# Minibinder trials against a Micromonospora condensation domain-containing protein

Target, a condensation domain-containing protein from Micromonospora: MRYLEPPEVDLFLQDLRDGPSRRFRRVVVRYASDGISVDSLAAAQQRLIDDVPELADRVRRDQGGWRYEPCPVAPEVYVETHQIDIEDEAARTRLNLERDRPLDPVMGPLIRISVLRYRSGDAHLLLALHELAARMRSSRAVMRSLLAVATPVSPPAG

Starting binder: RRRRRRRRFVVVSSSSRRIVPRYDDLIEKLYREFREKLEALEESKGAVSRDDIFDALDEMLKILDPLQAKYLEELERDRRRRRRDDDD

Co-folded model of the target and the binder:
């Protein structure tokens, strides 16, 4: 548990004031034609949190200032399953809604991993990092690590 | 060890999300009211200080934190109920 540095406090205050804007989070979207293993994503998320504990934190105030503290709600992989094709306009609508869904540093946590599954078994993988977290780890690097473990690599067992 | 407690909530099913949208709506309303309060202060005083933001946030958190606690209790209760239903 640690205090925010002055630039982090400035960013947090701007987020509180301007929250409707989308500038306080990084969202990366990737397509996975062979689908996504949610269990592998959950394991990868836990490894990221082991490495950067602040990803599972929220921002709160005490007498010493603003600090990262454990969020009572653990980070989870959010999953939607839709009986539509990825090419349908409904799929684009769902993608944009999840891309736009706020990431709240006061409630926490500072990371969200989302999977949108489609009829053919393909999926979109979304990573949202609050800008505070994006200062600690590159959102594109995190996405690459998620894809490396969550996409199927082996032939099906049958 | 602390990592084991966090692992309990790694994957969320779509049925769990039906409870979440109700609290998400309440939380969004609270943030909207918070921002409206800051806008009103800026209009009346010409500026919003850091102390104004912190005070408004503290006021909002007095409502928000009990809501989150109730939500977590409801999730835990639902998990227990579903386990009993599965134990034919």
């Amino acid at each position: 548990m640690r205090y925010l540095e002055p630039p982090e406090v400035d960013l947090f205050l701007q987020d509180l004031r301007d929250g409707p804007s989308r500038r306080f989070r990084r969202v990366v979207v990737r397509y996975a034609s062979d689908g996504i293993s949610v269990d592998s994503l959950a394991a990868a998320q836990q490894r990221l949190i082991d490495d950067v504990p602040e990803l599972a934190d929220r921002v709160r105030r005490d007498q010493g200032g603003w600090r990262y503290e454990p969020c009572p709600v653990a980070p989870e992989v959010y999953v939607e399953t839709h009986q539509i094709d990825i090419e349908d306009e409904a799929a684009r609508t769902r993608l944009n809604l999840e891309r736009d869904r706020p990431l709240d540093p006061v409630m926490g946590p500072l990371i969200r991993i989302s999977v949108l599954r489609y009829r053919s078994g393909d999926a979109h993988l979304l990573l949202a990092l609050h800008e505070l977290a994006a200062r600690m780890r590159s959102s594109r690097a995190v996405m690459r690590s998620l894809l490396a473990v969550a996409t199927p690599v082996s032939p099906p067992a049958g | 060890r602390r990592r084991r407690r966090r692992r309990r909530f790694v994957v969320v099913s779509s049925s769990s999300r039906r409870i979440v949208p109700r609290y998400d709506d309440l939380i969004e309303k609270l943030y909207r009211e918070f921002r409206e309060k800051l806008e009103a202060l800026e209009e009346s005083k010409g500026a919003v200080s850091r102390d104004d933001i912190f005070d408004a946030l503290d006021e909002m958190l007095k409502i928000l934190d009990p809501l989150q606690a109730k939500y977590l209790e409801e999730l835990e209760r639902d998990r227990r109920r579903r386990r009993r239903d599965d134990d034919d």

Nothing was assayed; all structures and effects on binding were model predictions.

## Trial 1

Provided F to T at position 9 and R to L at position 50 were present, the binder's predicted hold on the target stayed about the same. In a shifted pose, the previously unengaged loop position 9 met target A42, Q45 and Q46, while L50 in helix 2 only grazed target L13, against which the arginine had rested. The starting design remained the reference.

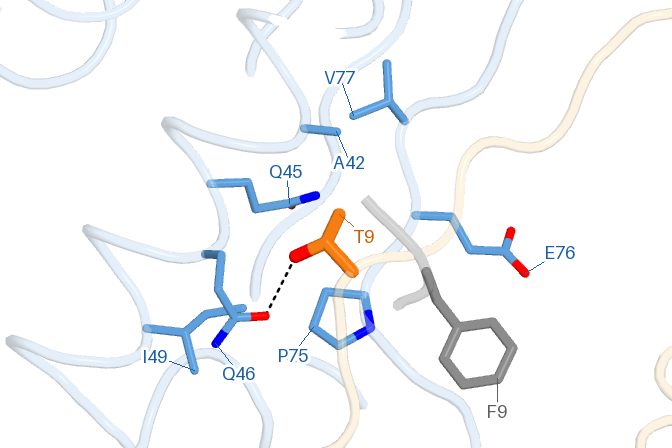
F to T at position 9 near target A42, Q45 and Q46, with the old binder overlaid on the new pose (old side chain gray, new orange, target blue). In every panel, a dashed line is a polar contact in that particular model; the description keeps to bonds found in a majority of the models.

## Trial 2

After V to T at position 11 and Y to D at position 31, the binder was expected to bind far more loosely. No reliable pose emerged. Loop residue V11 had only brushed the target, whereas Y31 in helix 1 had hydrogen-bonded to target D104. Facing one carboxylate with another was a plausible cause, although the replacements were not separated.

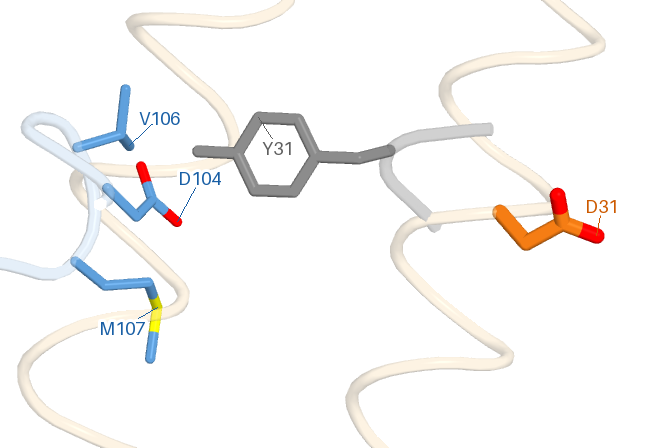
Y to D at position 31, overlaid on the earlier pose beside target D104, V106 and M107.

## Trial 3

Computed for Y to F at position 71: essentially unaltered binding. The pose shifted, but neither ring made steady contact from this helix 2 site, suggesting that the hydroxyl was dispensable. The replacement was not kept.

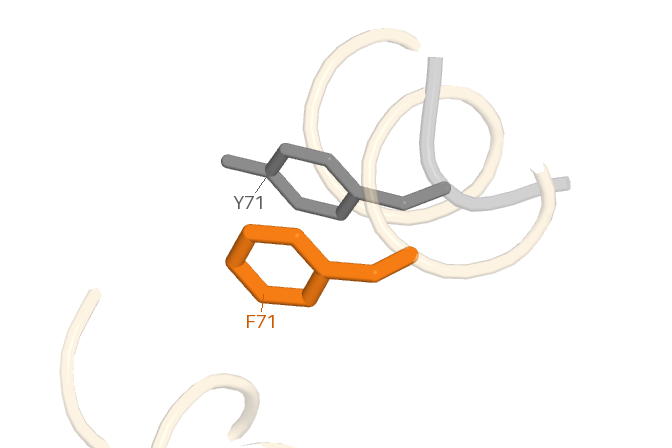
Y to F at position 71, with no target residue near enough to draw.

## Trial 4

Where R to L at position 35 and L to I at position 64 were made, predicted affinity fell sharply. R35 in helix 1 had lain against target G19, and L64 in helix 2 against target M107. The variant could not be placed with confidence, and either replacement might have been responsible.

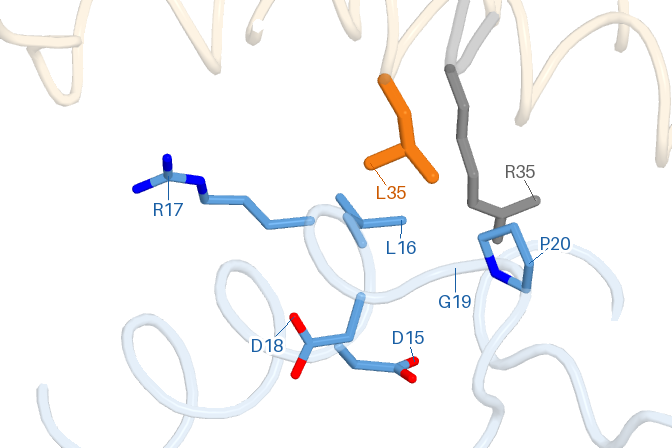
R to L at position 35 beside target residues D15 through P20.

## Trial 5

Provided Y to R at position 31 and Y to F at position 71 were present, the modelled hold tightened greatly. Whereas the tyrosine had engaged only target D104, R31 formed salt bridges with both D15 and D104, hydrogen-bonded to the D15 backbone and leaned on P20. In the shifted pose, F71 reached target V73, binder D24 paired with target R101, and binder R35 hydrogen-bonded to the backbone of target G19.

Because F71 alone had changed little, the gain probably came mainly from a long, positive side chain bridging two acids. This design became the reference.

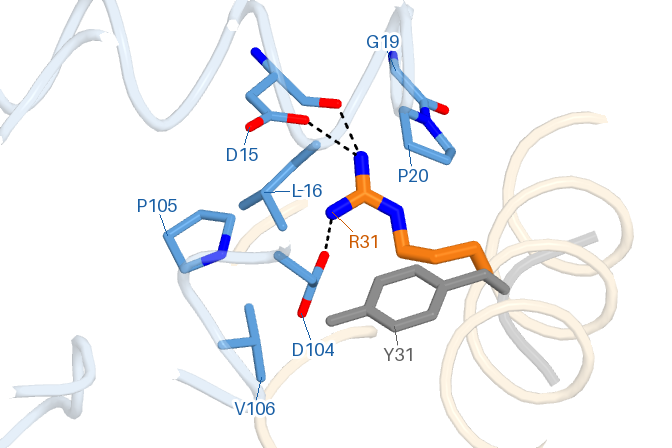
Y to R at position 31 among target D15, P20 and D104.

## Trial 6

After L to K at position 75, binding was expected to be much looser. The helix 2 leucine had only skimmed target V73, and the lysine gained a salt bridge with target E76, while binder I53 lost contact with target R17. These changes did not explain so large a drop, but an added charge pair evidently guaranteed nothing.

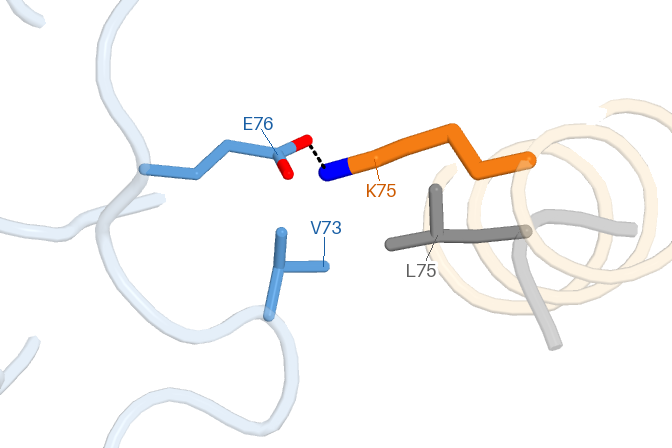
L to K at position 75 near target V73 and E76.

## Trial 7

Computed for R to L at position 35 alone: far weaker binding. No trustworthy pose remained. The arginine had hydrogen-bonded to the backbone of target G19, in the loop just past a helix. A leucine side chain could donate no such bond, which probably accounted for the loss.

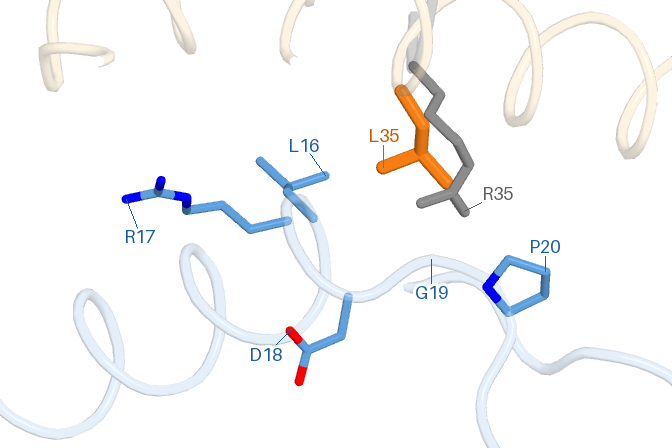
R to L at position 35 beside target R17, D18 and G19.

## Trial 8

Where F to H at position 9 and L to F at position 26 were made, computed affinity dropped steeply. F9 had been marginally in touch with target T81 and H82, and L26 in helix 1 had packed against target M107. The pose moved and neither new residue held a steady contact. The bulkier ring may have fitted poorly beside M107, though it was not tested alone.

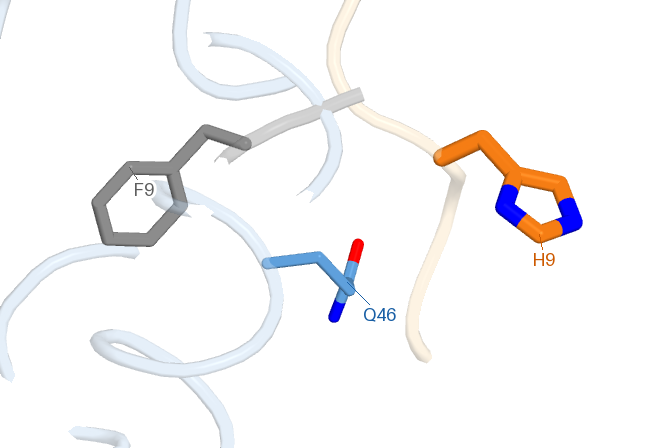
F to H at position 9 near target Q46, with the old binder overlaid on the new pose.

## Trial 9

Provided F to E at position 9 and R to L at position 35 were present, the predicted hold loosened greatly. E9 made no lasting contact. In a shifted pose, L35 lay against target R17 and G19 but lacked the arginine's hydrogen bond, and binder R31 left target P20. In line with trial 7, nonpolar packing seemed a poor substitute for that bond.

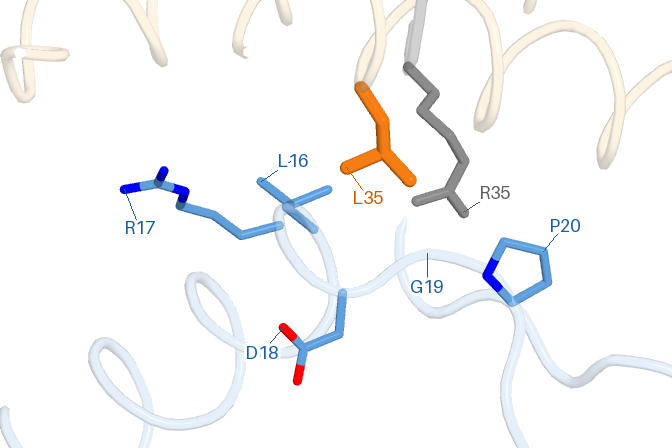
R to L at position 35 alongside target R17 and G19.

## Trial 10

After R to I at position 35 and D to E at position 55, the binder was expected to bind far more loosely. The model found no dependable pose. Isoleucine, like leucine, could not supply the bond to target G19. Glutamate kept the charge with which D55 in helix 2 had paired with target R61, so position 35 was the likelier, though unproven, cause.

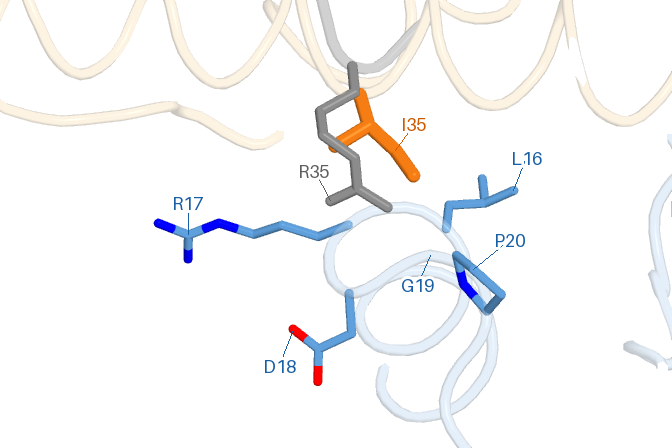
R to I at position 35 beside target residues L16 through P20.

## Trial 11

Computed for F to G at position 54: tighter binding. The helix 2 phenylalanine had packed against target L13, L16 and W66; the glycine instead made a backbone hydrogen bond to target R61. As the pose shifted, binder E28, R31 and R35 gained packing on target P20, L16 and R17, respectively. Glycine usually destabilizes helices, but removing the ring may have let the binder seat better. This design became the reference.

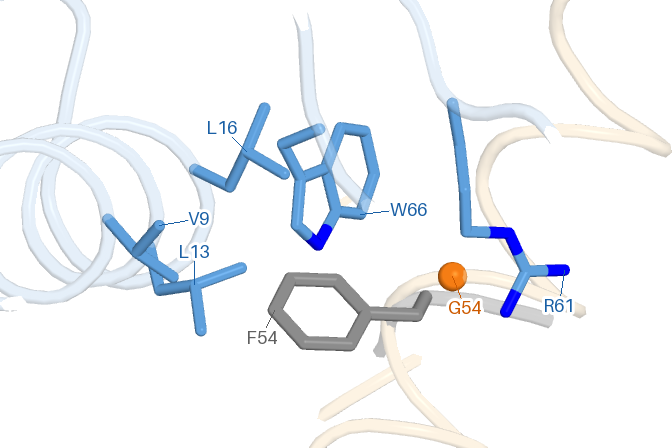
F to G at position 54 near target L13, L16, R61 and W66.

## Trial 12

Where I to T at position 53 and F to K at position 71 were made, predicted affinity slipped. I53 in helix 2 had packed against target L16 and R17, whereas the smaller threonine only grazed L13 and L16. K71 lost the ring's contact with target V73. Both replacements gave up nonpolar packing, and their shares of the loss were unresolved.

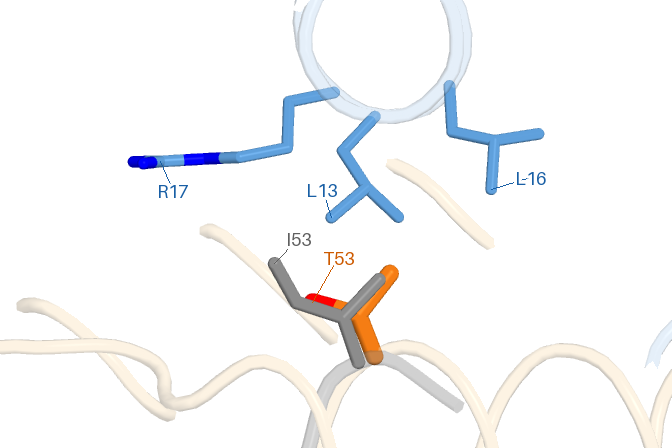
I to T at position 53 near target L13, L16 and R17.

## Trial 13

Provided L to G at position 57 was present, the modelled hold loosened. From helix 2, the leucine had reached target L16, W66 and V106, and glycine kept none of these contacts. Binder L61 and L64 picked up V106, apparently without compensating. Unlike the ring one turn earlier, this side chain seemed to fill a hydrophobic patch usefully.

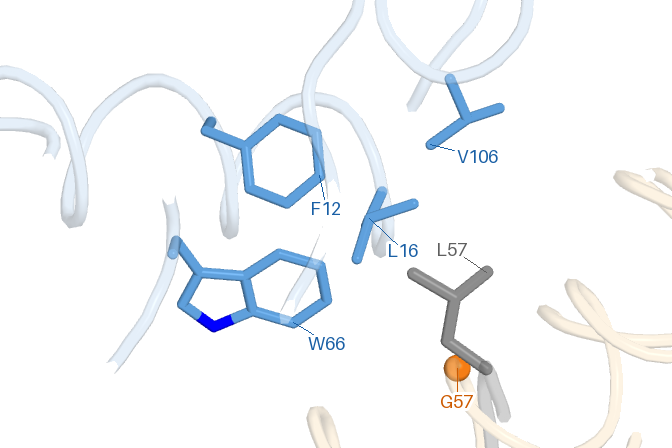
L to G at position 57 facing target F12, L16, W66 and V106.

## Trial 14

After F to T at position 71, binding was expected to be looser. Contact with target V73 disappeared, the pose shifted, and helix 1 lost packing on target P20, E80 and D104. With tyrosine and phenylalanine comparable in trial 3, and the lysine variant also weaker, this site appeared to prefer an aromatic ring.

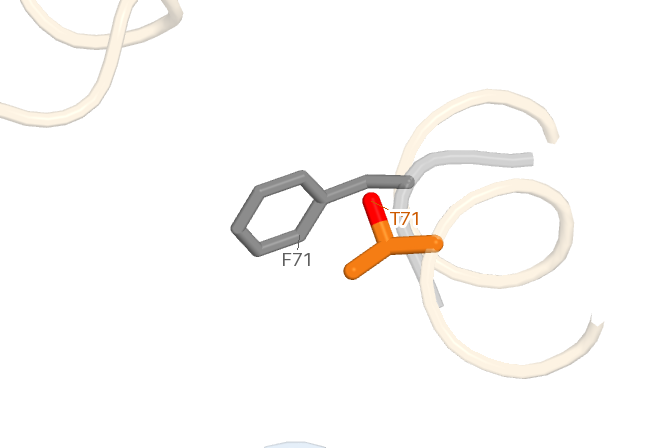
F to T at position 71, with the old binder overlaid on the new pose and no target residue near enough to draw.

## Trial 15

Computed for F to R at position 34 and D to Y at position 55: much weaker binding. No credible pose was found. The first replacement put a charge where a helix 1 ring had covered target L16, and the second removed the acid paired with target R61. Either could have been damaging.

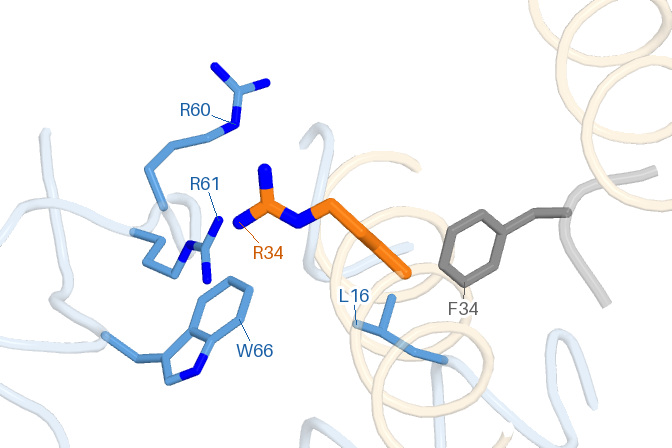
F to R at position 34, overlaid on the earlier pose near target L16, R60, R61 and W66.

## Trial 16

Where I to V at position 27 and A to L at position 56 were made, predicted affinity climbed. V27 in helix 1 kept the isoleucine's contacts with target D104 and M107, position 56 in helix 2 had no steady contact before or after, and binder Q68 lost its packing on target P72. The contacts did not explain the gain, and neither replacement could be credited alone. Both were kept.

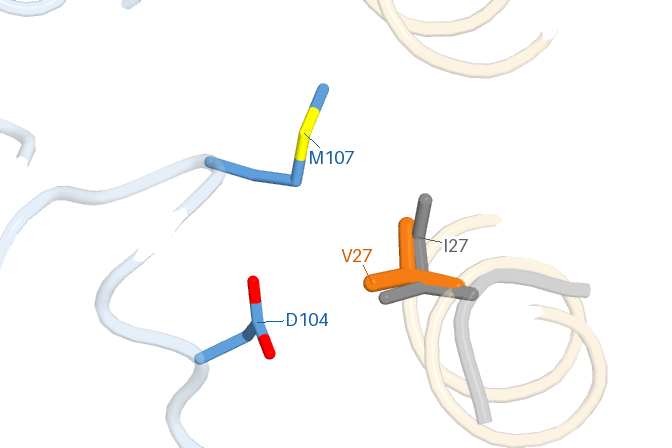
I to V at position 27 beside target D104 and M107.

## The final design

The design from trial 16 was the best overall, carrying V27, R31, G54, L56 and F71. Its interface was modelled with confidence, and its predicted binding was far stronger than the starting design's.

Final binder: RRRRRRRRFVVVSSSSRRIVPRYDDLVEKLRREFREKLEALEESKGAVSRDDIGDLLDEMLKILDPLQAKFLEELERDRRRRRRDDDD

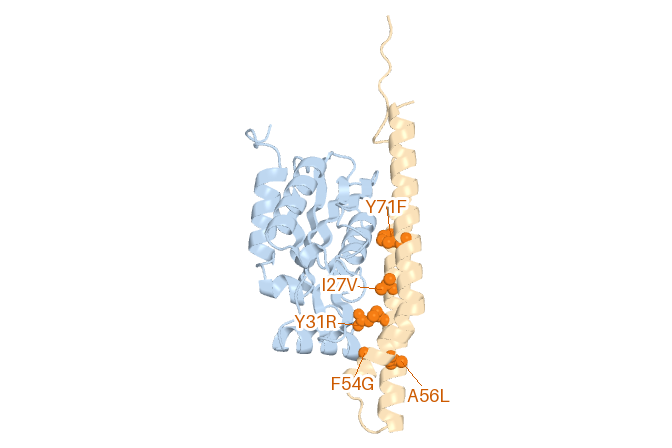
The final complex, with the target pale blue, the binder pale orange and side chains differing from the start as orange spheres.

## What the predictions favored

On helix 1, the predictions favored arginine at position 31, bridging target D15 and D104, and arginine at 35, bonding to the backbone around target G19. On helix 2, they favored leucine at 57 against target L16, W66 and V106, an aromatic ring at 71 by target V73, and glycine over phenylalanine at 54.

Less directly supported were nonpolar side chains at binder positions 27, 34, 53 and 64, covering target L16, R17 and M107. The final model also paired binder D51, D55 and D58 with target R61, and binder D65 with target R60, suggesting that acids suited this face.

The predictions argued against leucine at 35, lysine at 75, glycine at 57 and threonine at 71. Aspartate at 31, isoleucine at 35, phenylalanine at 26, arginine at 34 and tyrosine at 55 also looked risky, though each was tried only alongside another replacement.